# Nanobody mutations against a Coriobacteriia toxin

The target is a toxin from Coriobacteriia.

Target sequence: MLFEYDEHKNESNIEKHKVSFEEAQEIWDDPDLIVLPARKRGEKRKLAIGATYAAIFSVVHTMRGEAIRLISARRATEKEVRRYEQGKNER

Starting nanobody, numbered sequentially along the chain: QVQLVESGGGLVQAGGSLRLSCAASRYSLSRFDTAWFRRAPGKEREFVAAINRSGSSTYYADSVKGRFTISRDHAKNTVSLQMNSLRPEDTAVYYCAIGWPYVPLTEEEWYDYWGQGTRVTVSA

The predicted pose of the binder on its target:
């Protein structure tokens, strides 16, 4: 997987959410990763929910060619965790 | 990088059959929803068929329902499109595409990785 992001957005995300995009992008190694539509201001955006060793993250992203462009990342909410677990059981 | 390779295209007479196959390198297709799209000469690319990652749900364009069957082989890491009762209007380049699950299956913008396409020509 190829990843990209704006360094200033990564710094802001760390300050706001205590999560780096480098940590959050690891969820794409999760075989149980789910992705949902997340529309903002005309650009198609997606919400990925997946796990690392440390936590379940919720990551807003878009595609730039074959690269995954990270926009924001945080620990998943209780509702998002339930959605992730539901998708895992429906496999 | 994800690489998708379509195969099975060719020339066939109307009423005939072809079986298209989509194979992936580096990634298991069982992690993705998979679809076939096609582009006829001078037309926009259109949805043909889709199958979710487990194979439990399939979707078809109205123009191909009852003639085409999409299926998944987890062991071979392939998705196939069986095309029966072919018509000249089925002539197109057929593309395999994959995307992460739980997005709209019939809309091409939700598929992130695409093959180069395989040509199907149906003669009268």
């Amino acid at each position: 997987m190829l990843f990209e992001y704006d360094e200033h957005k990564n710094e802001s995300n760390i300050e706001k959410h205590k999560v780096s995009f480098e940590e959050a992008q690891e969820i794409w190694d999760d075989p149980d990763l789910i992705v949902l539509p997340a529309r903002k201001r005309g650009e198609k955006r997606k919400l990925a929910i997946g796990a690392t060793y440390a936590a379940i993250f919720s990551v807003v992203h878009t595609m730039r060619g074959e690269a995954i462009r990270l926009i924001s990342a945080r620990r998943a909410t209780e509702k998002e965790v339930r959605r992730y677990e539901q998708g895992k059981n429906e496999r | 990088q994800v690489q998708l390779v379509e195969s099975g295209g060719g020339l066939v007479q109307a009423g005939g059959s072809l079986r298209l196959s989509c194979a992936a390198s580096r990634y298991s297709l069982s992690r993705f929803d998979t679809a076939w799209f096609r582009r006829a000469p001078g037309k926009e690319r259109e949805f043909v068929a889709a199958i979710n990652r487990s194979g439990s749900s399939t979707y078809y364009a109205d123009s191909v329902k009852g003639r085409f069957t999409i299926s998944r082989d987890h062991a071979k890491n392939t998705v196939s499109l069986q095309m029966n009762s072919l018509r000249p209007e089925d002539t197109a380049v057929y593309y395999c595409a994959i995307g992460w699950p739980y997005v709209p299956l019939t809309e091409e913008e939700w598929y992130d990785y695409w093959g180069q396409g395989t040509r199907v020509t149906v003669s009268a």

All structures and binding outcomes here come from computation rather than measurement.

## Val103Leu

What does Val103Leu do to affinity for the toxin? It is predicted to raise it. In the binder's CDR3, valine touches only target Val35, whereas leucine also reaches Leu36, Pro37 and Lys46. The extra carbon probably helps fill this largely nonpolar patch. This candidate becomes the reference, the design on which further mutations are made and judged.

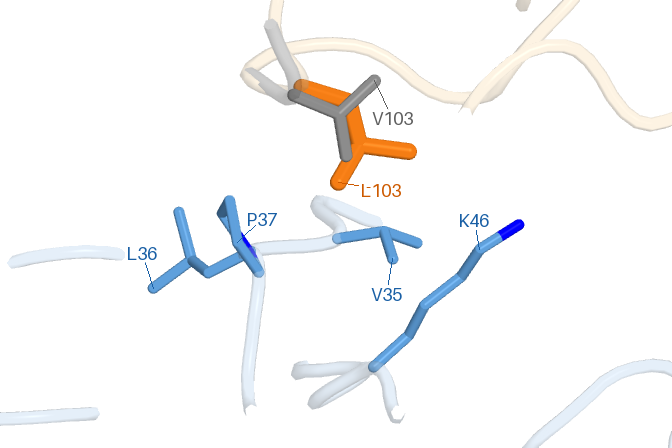
Val103Leu, with the old side chain gray, the new one orange, and target Val35, Leu36, Pro37 and Lys46 blue. The close-ups each come from a single predicted structure, whose polar contacts are dashed; the description keeps to bonds found in a majority of the models.

## Asp112Phe

If we introduce Asp112Phe, should we expect the binder to improve? No, expect a steep decline. Asp112 in CDR3 forms a salt bridge with target Lys46 and rests against Met63. With phenylalanine, the complex cannot be modelled reliably, plausibly because a bulky, neutral ring replaces the lysine's charge partner.

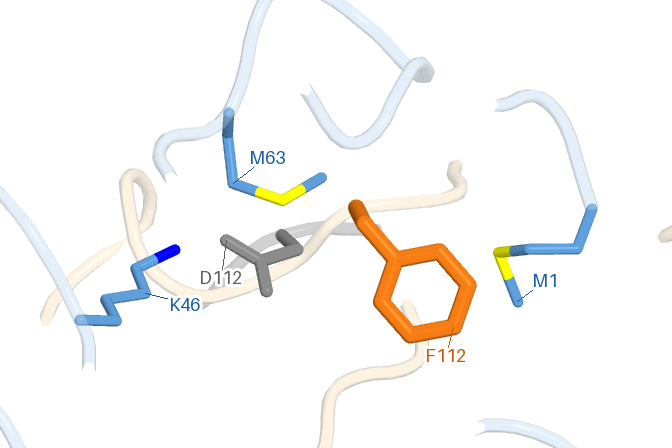
Asp112Phe beside target Met1, Lys46 and Met63.

## Arg53Glu

Would the Arg53Glu candidate lose grip on the target? Yes, its predicted grip loosens. Arg53 in CDR2 lies against target Arg91, so reversing its charge might look attractive. However, it also donates hydrogen bonds to the target backbone at Leu33 and Gly87. Glutamate cannot, which may explain why no dependable binding arrangement emerges.

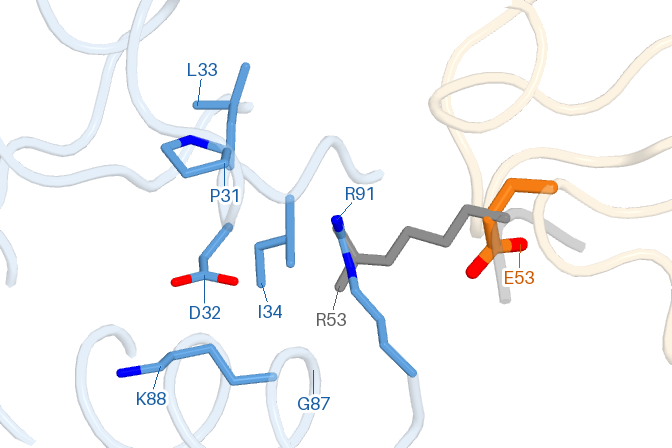
Arg53Glu among target residues including Leu33, Gly87 and Arg91.

## Glu109Asp

Does Glu109Asp compromise binding? Yes, predicted binding suffers. Both versions of this CDR3 residue make a backbone hydrogen bond to target Lys44, but the shorter aspartate moves the salt bridge from target Arg39 to Lys44. Glutamate's reach may matter, although contacts also shift elsewhere, blurring the cause.

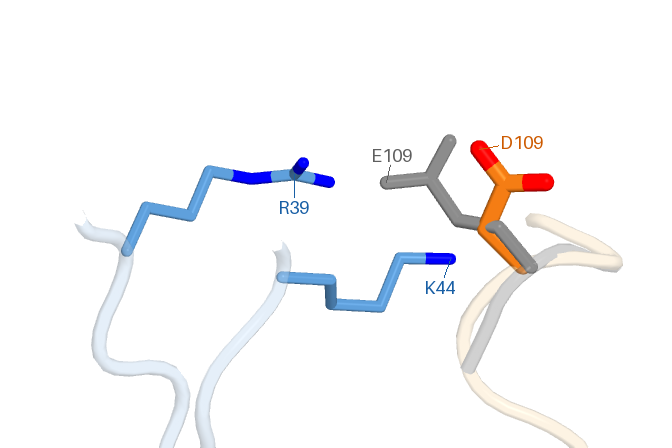
Glu109Asp with target Arg39 and Lys44.

## Leu103Arg

Does Leu103Arg make the nanobody bind better? No, it is predicted to bind far worse. Leucine covers target Val35, Leu36, Pro37 and Lys46, while the arginine candidate finds no convincing placement. A positive charge probably fits poorly among nonpolar groups and beside a lysine.

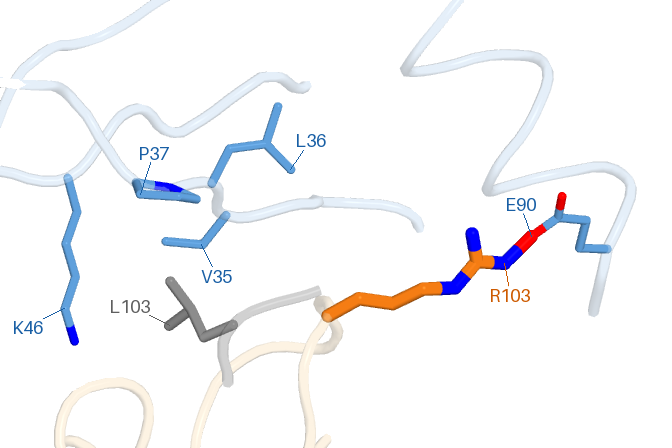
Leu103Arg near target Val35, Leu36, Pro37, Lys46 and Glu90.

## Trp100Met

What is the binding outcome of Trp100Met? Severely impaired binding is predicted. Trp100 in CDR3 nestles against target Met1, Trp28, Leu33 and Val35, and with methionine the bound structure becomes uncertain. Hydrophobicity alone seems insufficient: a flexible chain lacks the flat, rigid face of an aromatic ring.

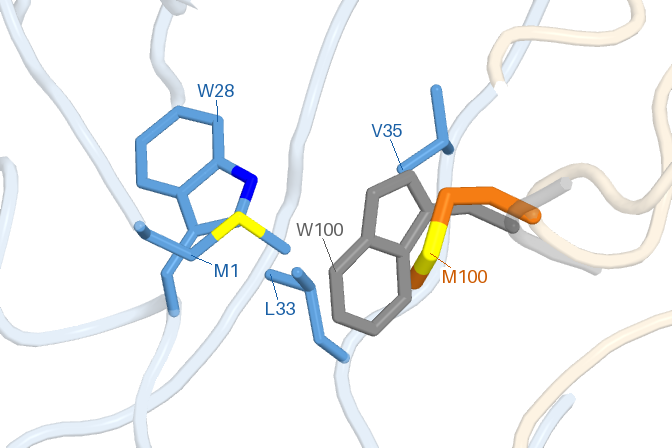
Trp100Met with target Met1, Trp28, Leu33 and Val35.

## Leu103Asp

What does Leu103Asp do to affinity? It sharply reduces the predicted affinity. Leucine's packing around target Val35 and Pro37 gives way to an unreliable model. Burying a carboxylate there would mean stripping away its water, a cost that nearby target Lys46 apparently cannot repay.

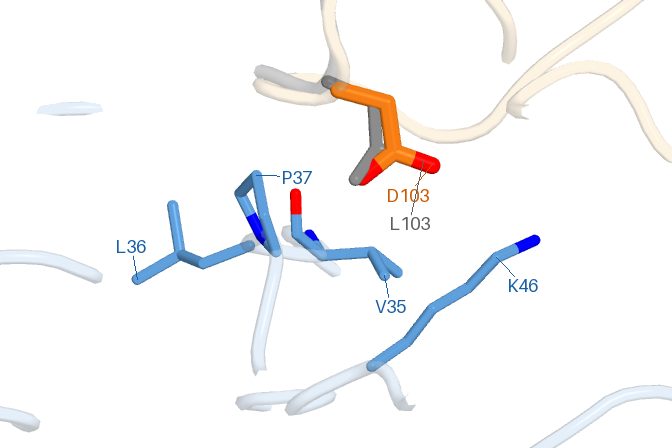
Leu103Asp laid onto the reference pose, with target Val35, Leu36, Pro37 and Lys46.

## Tyr102Gly

Should we expect Tyr102Gly to improve the binder? Yes, improvement is expected. Tyr102 in CDR3 contacts target Ile34, Arg83 and Gly87 and hydrogen-bonds to Glu90, whereas glycine only grazes Val35, Leu36 and Pro37. However, binder Leu103 gains a backbone-to-backbone hydrogen bond with target Val35, and binder Arg53 gains a bond to the backbone of target Pro31. Glycine's small size and flexibility may let the loop settle against the target strand. This candidate becomes the reference.

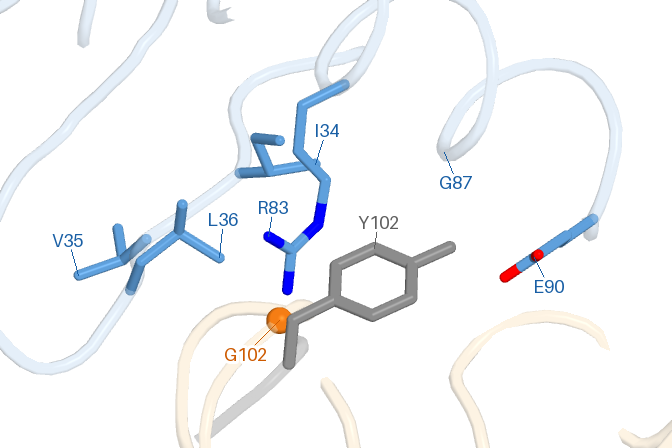
Tyr102Gly with target Ile34, Val35, Leu36, Arg83, Gly87 and Glu90.

## Leu103Asp again

With glycine now next door, would Leu103Asp loosen the binder's grip? Yes, the predicted grip loosens drastically. Leucine now supplies both packing and a backbone bond to target Val35, while aspartate again yields no trustworthy complex. A more flexible loop does not appear to make charge acceptable here.

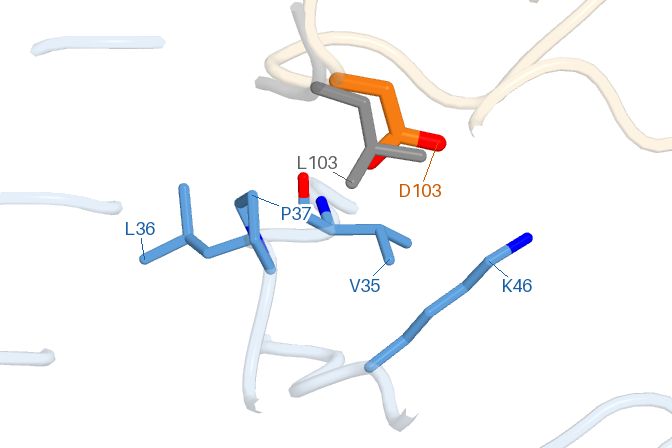
Leu103Asp laid onto the Gly102 reference pose, beside target Val35, Leu36, Pro37 and Lys46.

## Trp110Tyr

Does Trp110Tyr compromise binding? Yes, modelled binding weakens. Trp110 in CDR3 spreads across target Pro37, Arg39, Lys44 and Lys46, but tyrosine retains only Pro37. The larger ring system probably suits these long, positively charged side chains better. New contacts elsewhere, including a salt bridge from binder Arg53 to target Asp32, do not compensate.

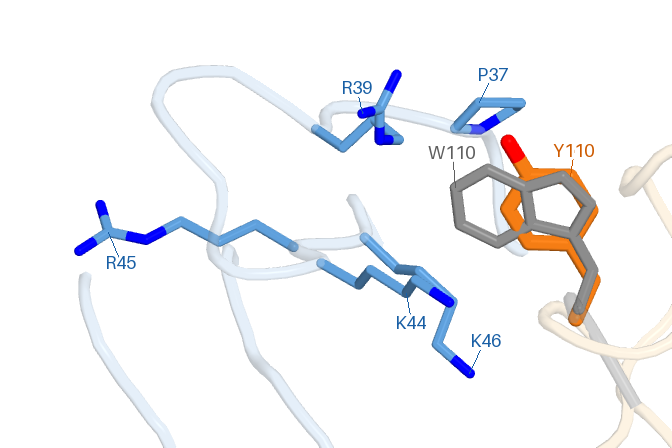
Trp110Tyr with target Pro37, Arg39, Lys44, Arg45 and Lys46.

## Gly99Gln

Does Gly99Gln make the nanobody bind better? Yes, predicted binding goes up. Neither residue at this CDR3 position touches the target consistently, but binder Trp110 gains a backbone hydrogen bond to target Lys46. The effect may be indirect, with glutamine restricting the loop to a useful shape. This candidate becomes the reference.

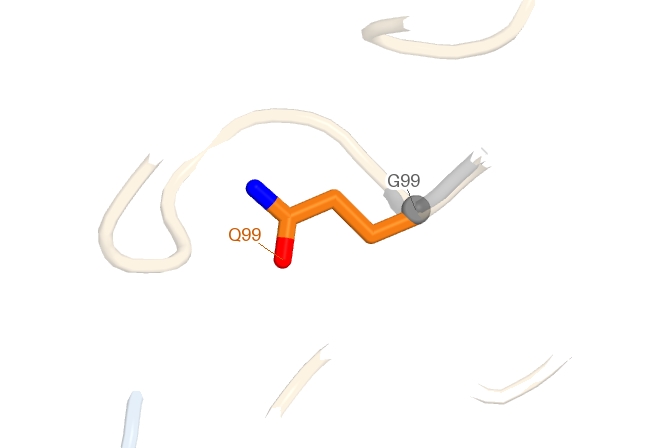
Gly99Gln, with no target residue near enough to draw.

## Pro104Met

How does binding fare with Pro104Met? It is predicted to be badly impaired. Pro104 in CDR3 leans on target Pro37, whereas methionine makes no lasting contact. Despite gains elsewhere, neighboring binder Leu103 loses both its packing and its backbone bond with target Val35. Proline's rigid ring probably holds this stretch in register.

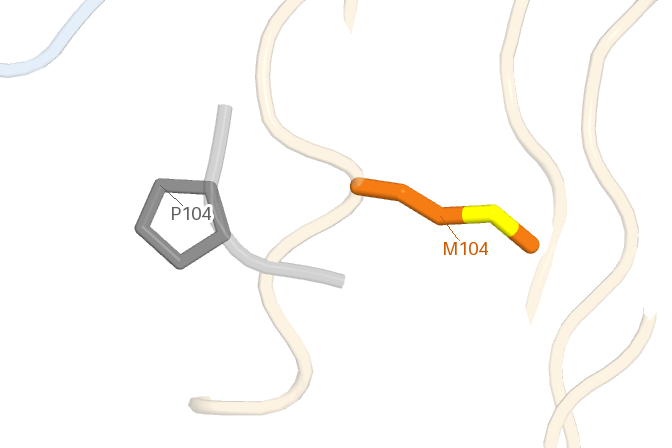
Pro104Met, with the old binder laid onto the new pose and no target residue near enough to draw.

## Arg53Lys

What does Arg53Lys do to affinity? It leaves predicted affinity about the same. Lysine keeps the hydrogen bond to target Pro31's backbone and the contact with Arg91, though it loses the bond to Gly87. Either long, positive hydrogen-bond donor seems adequate. The reference keeps arginine.

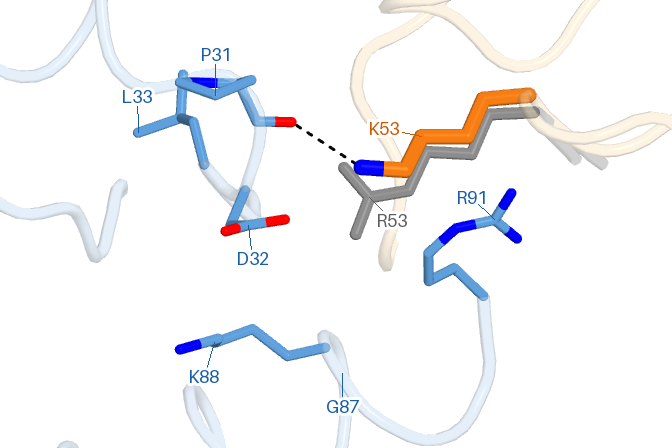
Arg53Lys among target residues including Pro31, Gly87 and Arg91.

## Leu103Tyr

If we introduce Leu103Tyr, should the binder improve? No, expect a large decline. Leucine fits against target Val35, Leu36, Pro37 and Lys46, but the tyrosine candidate cannot be placed with any certainty. Its long, rigid side chain may be too large for the space.

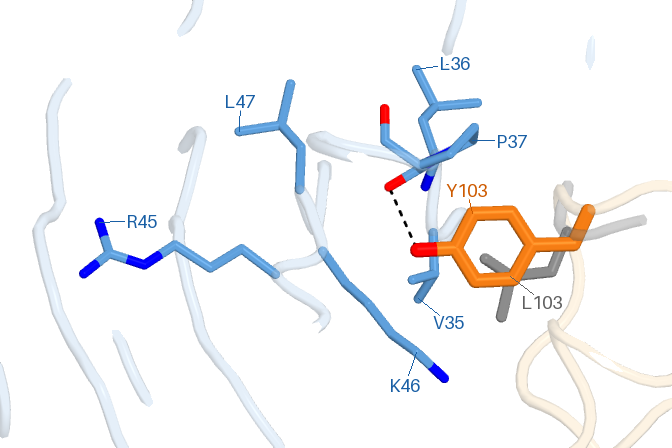
Leu103Tyr with target Val35, Leu36, Pro37, Arg45, Lys46 and Leu47.

## Leu103Val

Would the Leu103Val candidate lose grip? Yes, its computed grip loosens. Valine still touches target Val35, Leu36 and Pro37, but loses Lys46 and the backbone bond with Val35. Binder Pro104 also slips off target Pro37. Leucine's extra reach appears to matter in this version of the loop too.

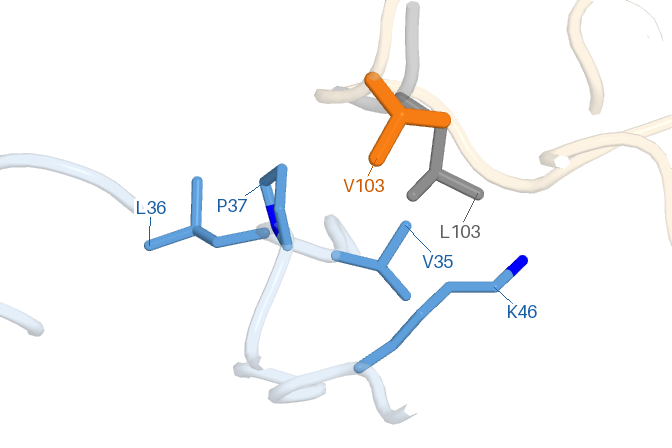
Leu103Val with target Val35, Leu36, Pro37 and Lys46.

## Gly102Leu

Does Gly102Leu compromise binding? Yes, weaker binding is predicted. Leucine presses against target Ile34 and Leu36, where glycine hardly meets the surface, so contacts alone do not explain the decline. As with tyrosine, a bulky side chain may hinder the loop's preferred shape.

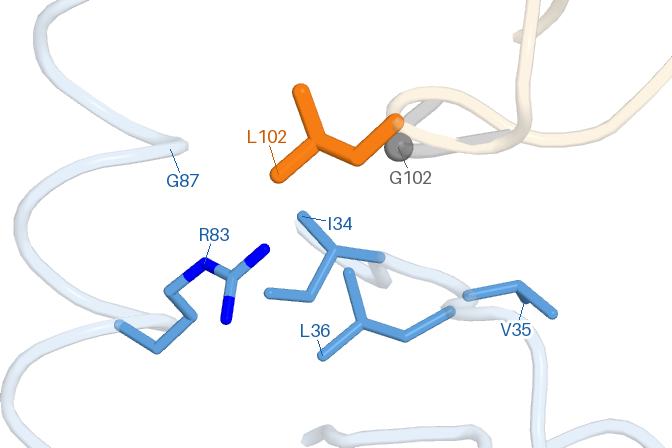
Gly102Leu with target Ile34, Val35, Leu36, Arg83 and Gly87.

## Trp100Phe

Does Trp100Phe make the nanobody bind better? No, predicted binding stays about the same. Phenylalanine preserves the contacts with target Met1, Trp28, Leu33 and Val35, though binder Gln1 parts from target Glu66. Set beside the methionine result, this suggests that an aromatic ring is what matters. The reference keeps tryptophan.

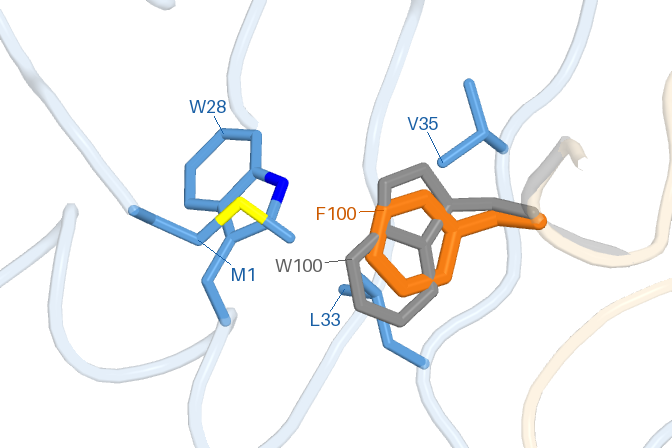
Trp100Phe with target Met1, Trp28, Leu33 and Val35.

## What the predictions favor

The best design overall carries Gly99Gln/Tyr102Gly/Val103Leu. It is predicted to bind far better than the starting nanobody, with a confidently modelled interface.

Its sequence: QVQLVESGGGLVQAGGSLRLSCAASRYSLSRFDTAWFRRAPGKEREFVAAINRSGSSTYYADSVKGRFTISRDHAKNTVSLQMNSLRPEDTAVYYCAIQWPGLPLTEEEWYDYWGQGTRVTVSA

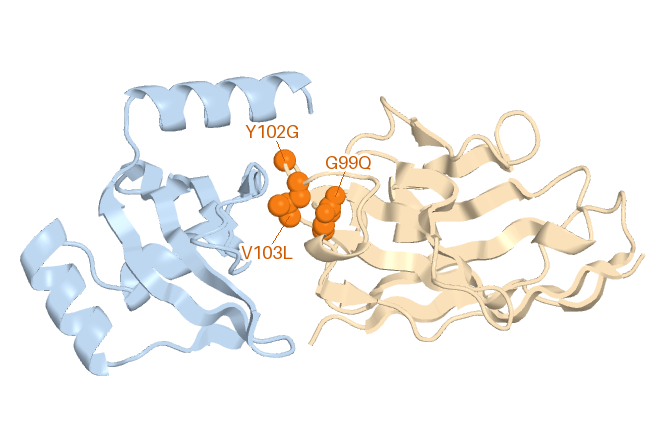
The final complex, with the target pale blue, the binder pale orange and the side chains that differ from the start as orange spheres.

The predictions favor a CDR3 that lies along the target strand, with binder Pro101 and Leu103 making backbone hydrogen bonds to target Val35. On the binder, they prefer tryptophan or phenylalanine at 100 and leucine's medium-sized, nonpolar side chain at 103. Gln99, Gly102 and Pro104 probably help by shaping the loop.

Around this core, the target's basic patch of Arg39, Lys44 and Lys46 is best met by the binder's broad Trp110 and acidic Glu109 and Asp112. In CDR2, arginine or lysine at 53 supplies hydrogen bonding to the target backbone. Binder Tyr27 and Arg31 do likewise from CDR1, though no candidate varies them.

The predictions most strongly disfavor charge or tyrosine at binder position 103, methionine at 100 or 104, and phenylalanine at 112. They also count against bulk at 102, an acid at 53, and smaller side chains at 103, 109 or 110.